# Designing a minibinder against YxjI

A phenylalanine on a beta strand marked this site on YxjI, a protein from Loigolactobacillus, amid other nonpolar side chains and a few charged ones. The binder was a helical protein of 67 residues. All structures were computer models, and effects on binding were predicted by scoring their interfaces, with nothing measured.

Target sequence, possibly a single domain: MLRLYIKEQLMATKGVPLIVRDEKNNPVYLITGRWGLRQDAFTLYTIGGRYVAEIKQTTLGLFPRFDLYLGKEKVGAVKKMYGVWHQFQFVSELNWIIMGDLTNHHYKIYHRTETLLVLDKVILADGDYYELAITHPEDAPICLLLSLVLDHWSIRRDKSPLKRGVTNPIYDV

Starting binder: SDISVREIGEKFFAAIEENKDKEDIKLLLEMLIAYSEVVVKYSDSEDDKEYSKEVIKKAEKLLKELQ

Co-folded model of the target and the binder:
């Protein structure tokens, strides 16, 4: 079990690198965010600056798709869901399901029936943090990147999407 | 988020039935299986567990037919 911490205020601050810390307050990872003309991305580095992983937006509009990379290898994808489906997110190829209260920062990630991540908001002396309890440390890069995309979507949630084409219920609710 | 397990299953199958894109149907089926497996393991409701076991069987059959 690995526990990692991200300060809530920094997750909301565009353009500032995020420092991911362990239980002893040691920095472990750095995460940078960028806004391209058509693509958003978050990149994870070790604290020493070595590239580890990235999540990149590959489609625009109301149904953005993000691809997940470990190094140069694509390992999965997630498409934003709306309406009643927004409490569920699915990572294709990895077959991870994300379930819970994503808006209030209380959710879990499962693979098959194994819990891979528990995310909670915790209150510490110097502010509010997101705590990521990660079952297998090798999953930390993907869990961190997913948590940032989900937080970004929660802040910018569109509760009343404009007209959708022929119905796709994942996106239309 | 207080929708019932049965309502979720019904919405998934309605969505699958109306969808014409094989990749979107595959995504819906894979997600439904993943969700239903969590229900089978963790739910306190035996009725929900039994429903979700049948959902998994049906969704796996549909997924094979799709491929």
């Amino acid at each position: 079990m690995l526990r990692l911490y991200i300060k809530e205020q920094l997750m909301a601050t565009k353009g500032v690198p995020l420092i991911v810390r362990d239980e002893k307050n040691n920095p472990v990872y750095l995460i940078t965010g960028r806004w391209g003309l058509r693509q958003d991305a978050f990149t994870l580095y070790t604290i020493g600056g070595r590239y580890v992983a990235e999540i990149k937006q590959t489609t625009l509009g109301l149904f953005p798709r993000f691809d997940l990379y470990l190094g140069k290898e694509k390992v999965g994808a997630v498409k934003k869901m709306y309406g009643v489906w927004h409490q569920f997110q699915f990572v294709s190829e990895l077959n991870w399901i994300i379930m819970g209260d994503l808006t209030n920062h209380h959710y879990k990630i499962y693979h098959r029936t194994e819990t891979l991540l528990v995310l909670d908001k915790v209150i510490l002396a110097d502010g509010d943090y997101y705590e990521l309890a990660i079952t297998h440390p090798e999953d930390a890069p993907i869990c961190l990147l997913l948590s940032l995309v989900l937080d970004h979507w929660s802040i910018r949630r569109d509760k009343s999407p404009l007209k959708r084409g022929v119905t796709n219920p994942i996106y239309d609710v | 988020s207080d929708i019932s397990v049965r309502e979720i299953g019904e919405k998934f199958f309605a969505a699958i039935e109306e969808n014409k894109d094989k990749e979107d149907i595959k995504l819906l089926l894979e997600m439904l299986i993943a969700y239903s497996e969590v229900v089978v393991k963790y739910s306190d409701s035996e009725d929900d567990k039994e429903y979700s076991k049948e959902v998994i069987k049906k969704a796996e059959k549909l997924l094979k037919e799709l491929q």

The binder's second helix lay across target Phe88, Phe90, Ile97, Met99 and Tyr110, while its first helix met the loop around target Val84. Each trial made swaps in the binder and was compared with the baseline, the best design up to then.

## Trial 1: lysine 11 to arginine, leucine 27 to tryptophan

This pair brought a large predicted gain and became the baseline. In the second helix, Leu27 had touched only target Phe90, whereas Trp27 also reached Ala77, Val78, Lys79, Ser92 and Ile170. Position 11, in the first helix, traded target Val84 and Trp85 for Val173. The broad indole ring plausibly contributed by covering more surface, though neither swap was tested alone.

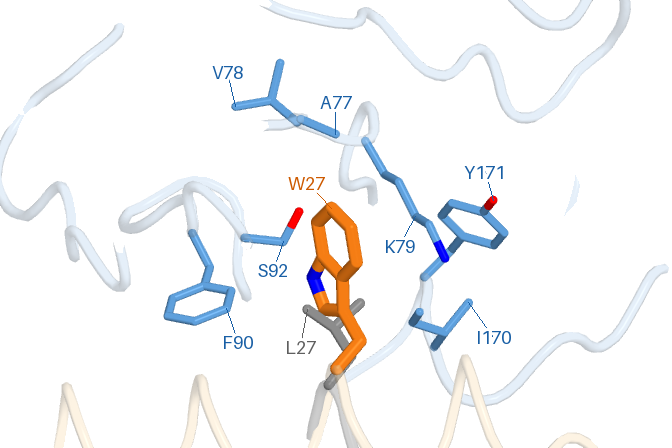
Leucine 27 to tryptophan near target Lys79, Phe90 and Ser92, with the old side chain gray, the new one orange and the target blue. The close-ups each come from a single predicted structure, whose polar contacts are dashed; the text follows the consensus of the predictions, so the two can differ.

## Trial 2: leucine 28 to phenylalanine, methionine 31 to proline

The variant scored far below the baseline and could not be docked with confidence. Binder Leu28 had touched target Ile170, and Met31 had rested on Phe88 and Phe90. Proline lacks a backbone amide hydrogen and may have disrupted the second helix.

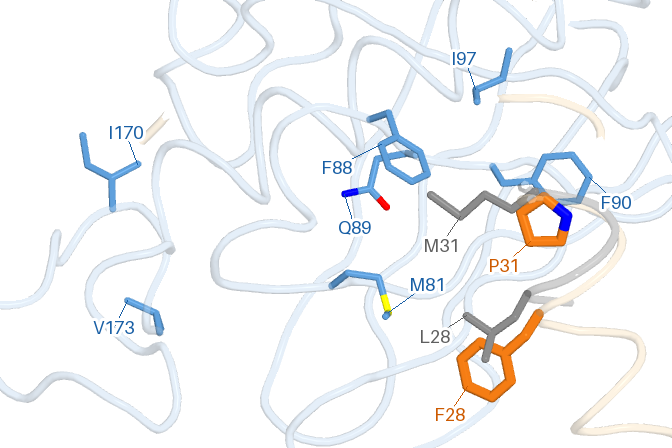
Methionine 31 to proline and leucine 28 to phenylalanine near target Phe88, Phe90 and Ile170.

## Trial 3: methionine 31 to proline, valine 38 to isoleucine

A large predicted loss followed, again without a reliable pose. Binder Val38 had sat against target Met99 and Tyr110, and isoleucine added only one carbon there. The proline, shared with the previous trial, was the likelier cause.

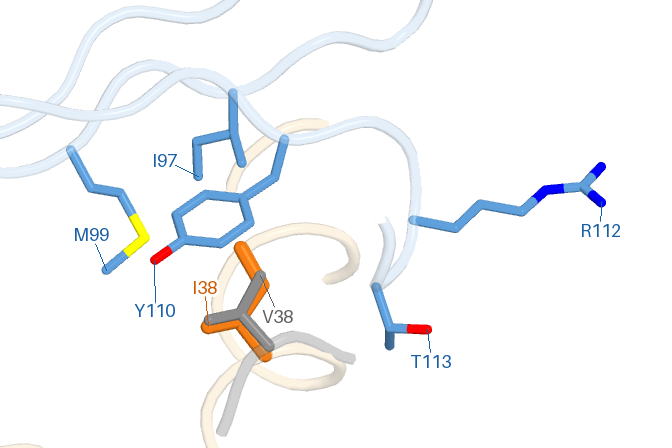
Valine 38 to isoleucine near target Met99 and Tyr110.

## Trial 4: alanine 15 to leucine, valine 38 to isoleucine

This design ranked better and became the baseline. Where binder Ala15 had touched target Pro169, Leu15 met Gly83 and Val84. Ile38 kept target Met99 and Tyr110 and added Thr113 and Ile170. The pose shifted, moving binder Asp24 and Leu28 from target Ile170 to Met81. Larger nonpolar side chains may have filled the interface better, but the credit could not be divided.

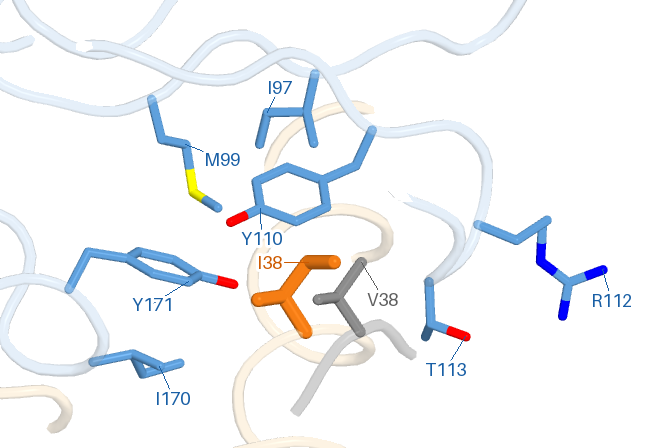
Valine 38 to isoleucine near target Met99, Tyr110, Thr113 and Ile170.

## Trial 5: isoleucine 38 to valine, tyrosine 42 to histidine

The ranking hardly changed, so the baseline stayed. Binder Val38 gave up target Thr113 and Ile170. His42, late in the second helix, preserved the tyrosine's hydrogen bond to the target Thr113 backbone and also leaned on Tyr110, perhaps compensating.

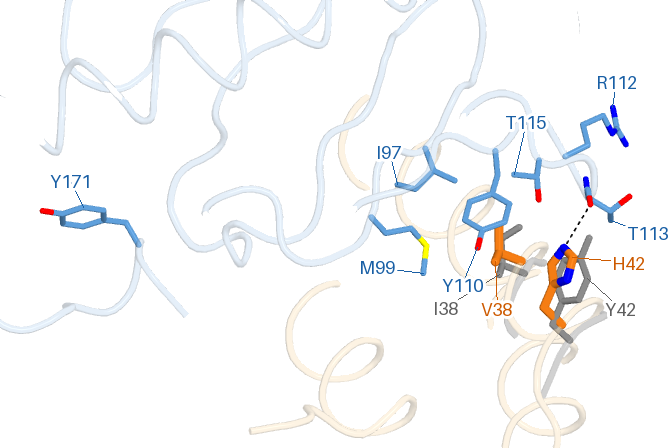
Isoleucine 38 to valine and tyrosine 42 to histidine near target Met99, Tyr110 and Thr113.

## Trial 6: leucine 15 to alanine, isoleucine 38 to glutamine

These swaps ranked far worse, and the binder adopted a different pose. Its Ala15 touched target Val84 and Phe88, while Gln38 left the Met99 and Tyr110 patch for Asn95. A polar amide probably suited that greasy patch poorly.

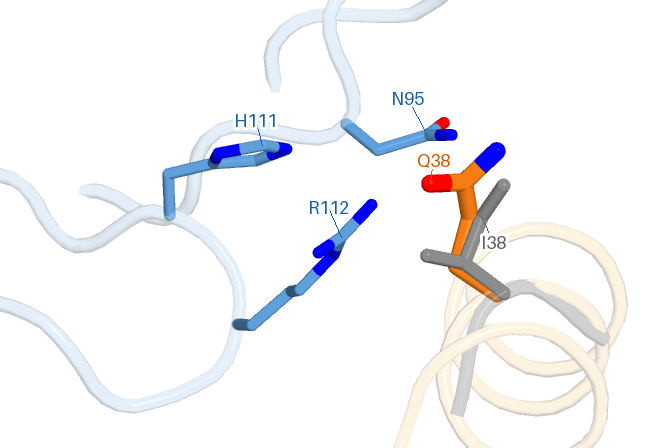
Isoleucine 38 to glutamine near target Asn95 and Arg112, with the old binder overlaid on the new pose.

## Trial 7: aspartate 2 to glutamate, tyrosine 42 to phenylalanine

The variant scored level with the baseline and was not kept. In the binder's opening loop, Glu2 lost the aspartate's hydrogen bond to target Thr167. Phe42, lacking a hydroxyl, lost the bond to target Thr113 and only grazed that residue and Tyr110. Neither bond appeared essential.

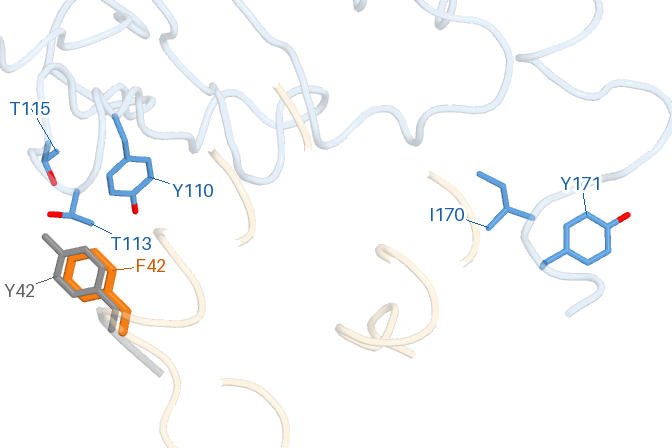
Tyrosine 42 to phenylalanine near target Tyr110 and Thr113.

## Trial 8: arginine 11 to isoleucine, isoleucine 38 to glutamine

The predicted loss was large, and no dependable pose emerged. In the baseline, binder Arg11 hydrogen-bonded to the target Gly83 backbone and lay against Trp85. Isoleucine's side chain could not supply that bond, and glutamine again replaced a nonpolar contact with target Met99, so either swap could have been responsible.

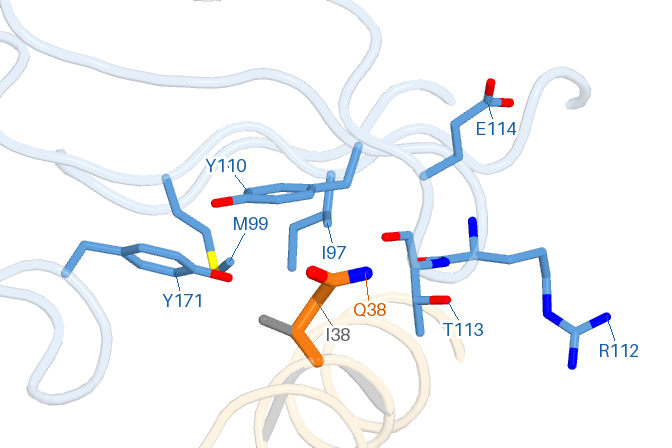
Isoleucine 38 to glutamine near target Met99 and Tyr110, with the variant overlaid on the earlier pose.

## Trial 9: glutamate 37 to aspartate, tyrosine 42 to tryptophan

This combination scored far below the baseline. Binder Glu37 had formed a salt bridge with target Arg112, but the shorter Asp37 merely brushed Thr113. Trp42 retained the backbone hydrogen bond to target Thr113, while binder Ile3, Ile8 and Arg11 left Trp85. The lost bridge or the bulkier ring might have been to blame.

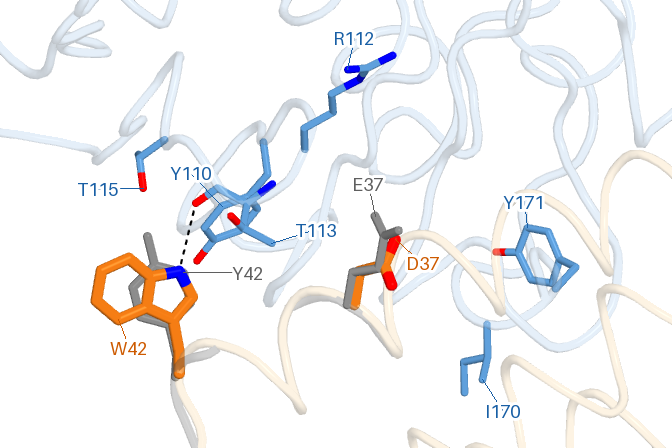
Tyrosine 42 to tryptophan and glutamate 37 to aspartate near target Tyr110, Arg112 and Thr113.

## Trial 10: arginine 11 to asparagine, tyrosine 35 to threonine

The design ranked far worse, with its placement uncertain. Binder Tyr35 had spanned target Phe88 and Met99, a surface that little threonine probably could not cover. Asparagine also shortened the side chain that had reached target Gly83.

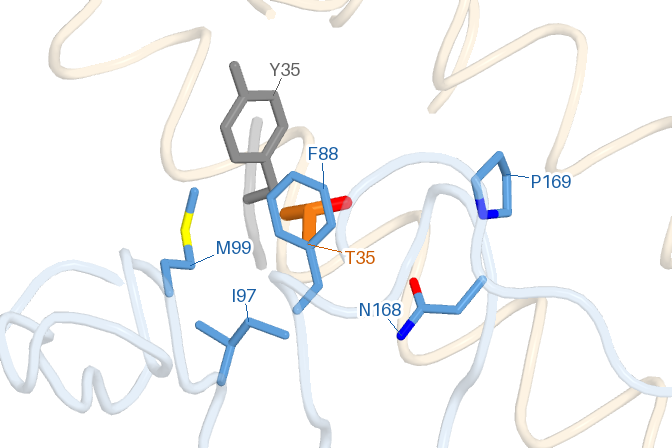
Tyrosine 35 to threonine near target Phe88 and Met99.

## Trial 11: leucine 15 to phenylalanine, leucine 28 to tyrosine

Together these gave a large predicted loss. Binder Phe15 made no lasting contact where leucine had met target Gly83 and Val84. Tyr28 kept target Met81 and added Trp85, but binder Ile3 and Arg11 lost Trp85. The rigid rings may have fitted this loop poorly.

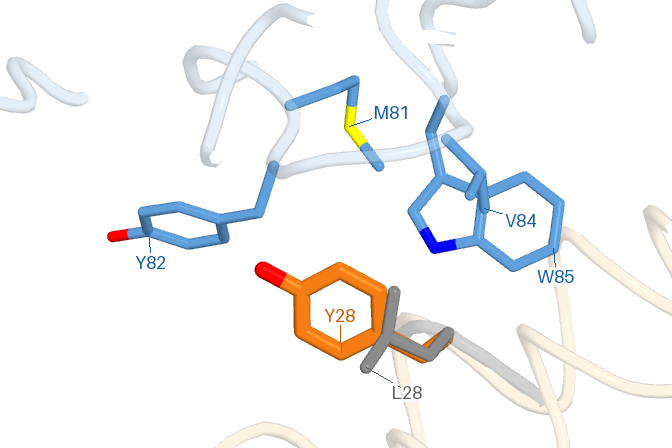
Leucine 28 to tyrosine near target Met81 and Trp85.

## Trial 12: glutamate 7 to valine, tryptophan 27 to tyrosine

The pair scored below the baseline. Binder Val7 settled on target Trp85, which glutamate had only skimmed. Tyr27 hydrogen-bonded to the backbone of target Lys79 and Phe90 but lost Ala77 and Val78, suggesting that new bonds did not make up for the smaller ring.

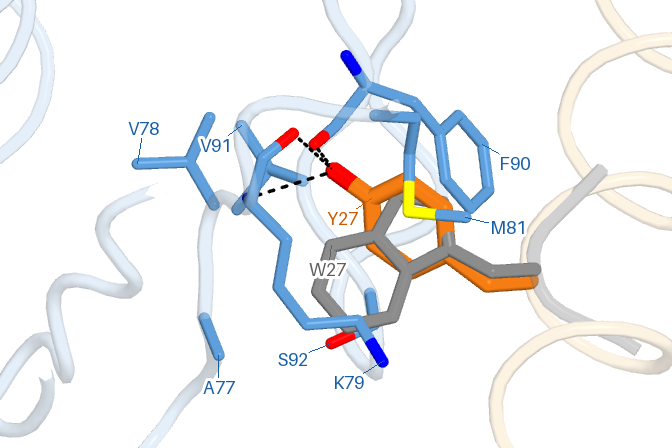
Tryptophan 27 to tyrosine near target Ala77, Val78, Lys79 and Phe90.

## Trial 13: valine 5 to alanine, glutamate 23 to valine

The result ranked far worse. Binder Val5 had made only glancing contact with target Pro169, but Glu23 had formed a salt bridge with Arg65. Neither replacement held a contact, and the pose shifted. Losing the charge pair was a plausible, unproven cause.

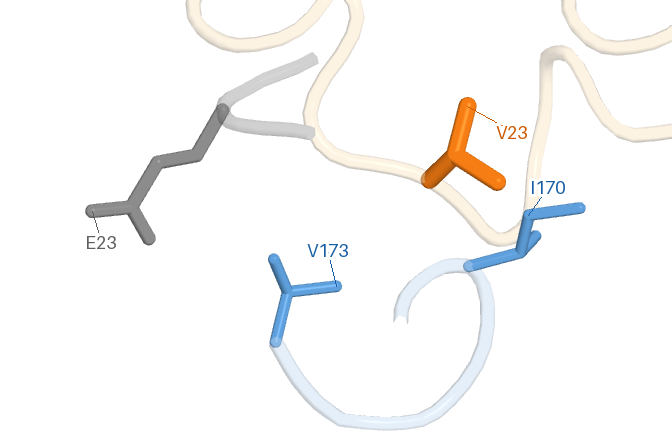
Glutamate 23 to valine near target Ile170 and Val173, with the old binder overlaid on the new pose.

## Trial 14: tryptophan 27 to glutamate, glutamate 65 to lysine

The variant fell far below the baseline and lacked a trustworthy pose. Binder Glu65, in the third helix, had made no regular target contact. Suspicion therefore fell on position 27, where a charge replaced the ring covering target Val78, Met81 and Phe90.

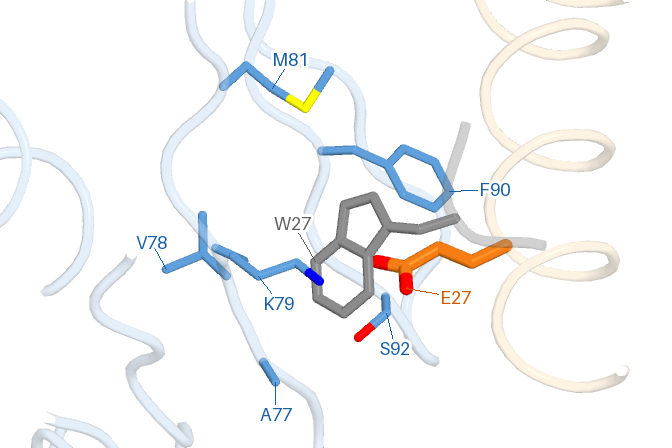
Tryptophan 27 to glutamate near target Val78, Lys79, Met81 and Phe90.

## Trial 15: glutamate 7 to glutamine, leucine 15 to alanine

A large loss was predicted, and the binder's position was unresolved. Its Glu7 had scarcely met target Trp85, so trimming Leu15 away from Gly83 and Val84 seemed more consequential, although earlier designs had docked with alanine there.

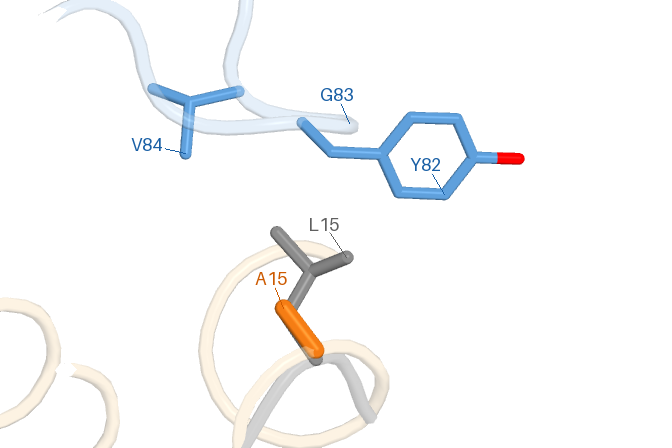
Leucine 15 to alanine near target Gly83 and Val84, with the variant overlaid on the earlier pose.

## Trial 16: aspartate 2 to histidine, isoleucine 38 to valine

This design scored far below the baseline, in a shifted pose. Binder His2 lost the hydrogen bond to target Thr167, and Val38 kept only Met99 and Tyr110. Both losses had been tolerated in separate trials, so these contacts did not readily explain the drop.

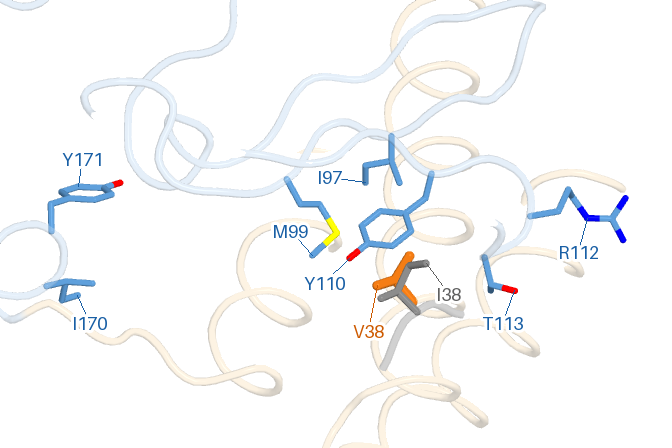
Isoleucine 38 to valine near target Met99, Tyr110 and Thr113.

## Trial 17: isoleucine 3 to glutamate, isoleucine 8 to threonine

These swaps yielded a predicted gain and were kept. Binder Glu3 left target Trp85 and Val166 and lightly touched Gln87, while Thr8 lost Trp85 but retained Phe88. Binder Arg11 gained a hydrogen bond to target Gln87, and Phe12 gained Val84 and Phe88. Shedding nonpolar bulk may have let the first helix seat better.

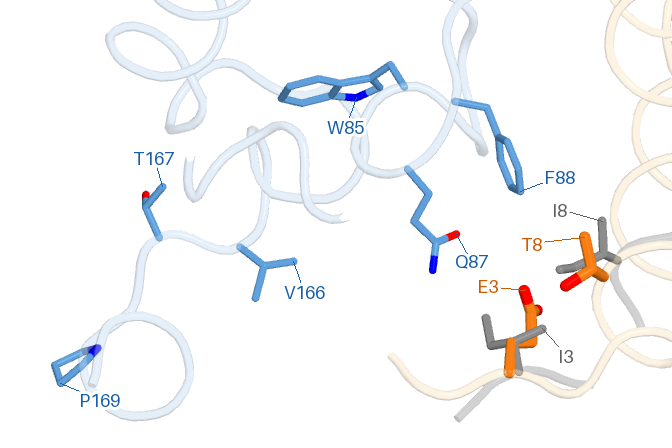
Isoleucine 8 to threonine and isoleucine 3 to glutamate near target Trp85, Gln87 and Phe88.

## The final design

The best design came from trial 17 and carried the new residues Glu3, Thr8, Arg11, Leu15, Trp27 and Ile38. It ranked far better than the start, with a confidently predicted interface.

Final binder: SDESVRETGERFFALIEENKDKEDIKWLLEMLIAYSEIVVKYSDSEDDKEYSKEVIKKAEKLLKELQ

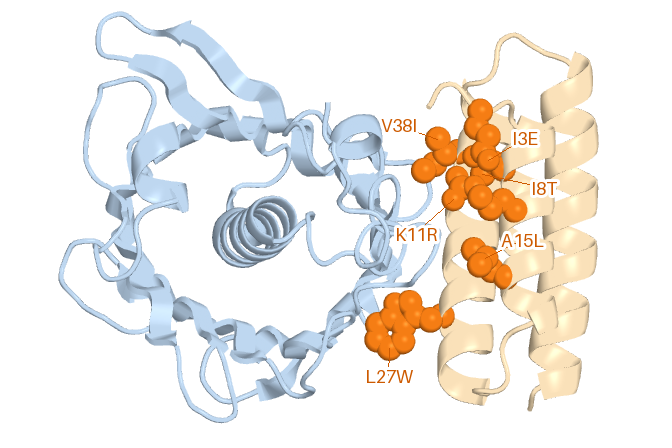
The final complex, with the target pale blue, the binder pale orange and side chains that differ from the start as orange spheres.

## What this target wants from a binder

The predictions favored a largely nonpolar face on the binder's second helix: tryptophan at 27 over target Ala77 to Lys79 and Phe90, methionine at 31 on Phe88 and Phe90, tyrosine at 35 on Phe88 and Met99, and a branched aliphatic residue at 38 on Met99 and Tyr110. In the first helix, they favored leucine at 15 and a long hydrogen-bond donor, arginine, at 11, both against the target's Gly83 loop. Polar residues suited binder positions 3 and 8, and position 42 tolerated histidine or phenylalanine.

Because swaps came in pairs, the cautions remained inferences. The predictions argued against proline at binder position 31, glutamine at 38, smaller side chains at 11, 15, 27 or 35, aromatic rings at 15 or 28, and replacing the glutamates at 23 and 37, which had paired with target arginines in an earlier baseline.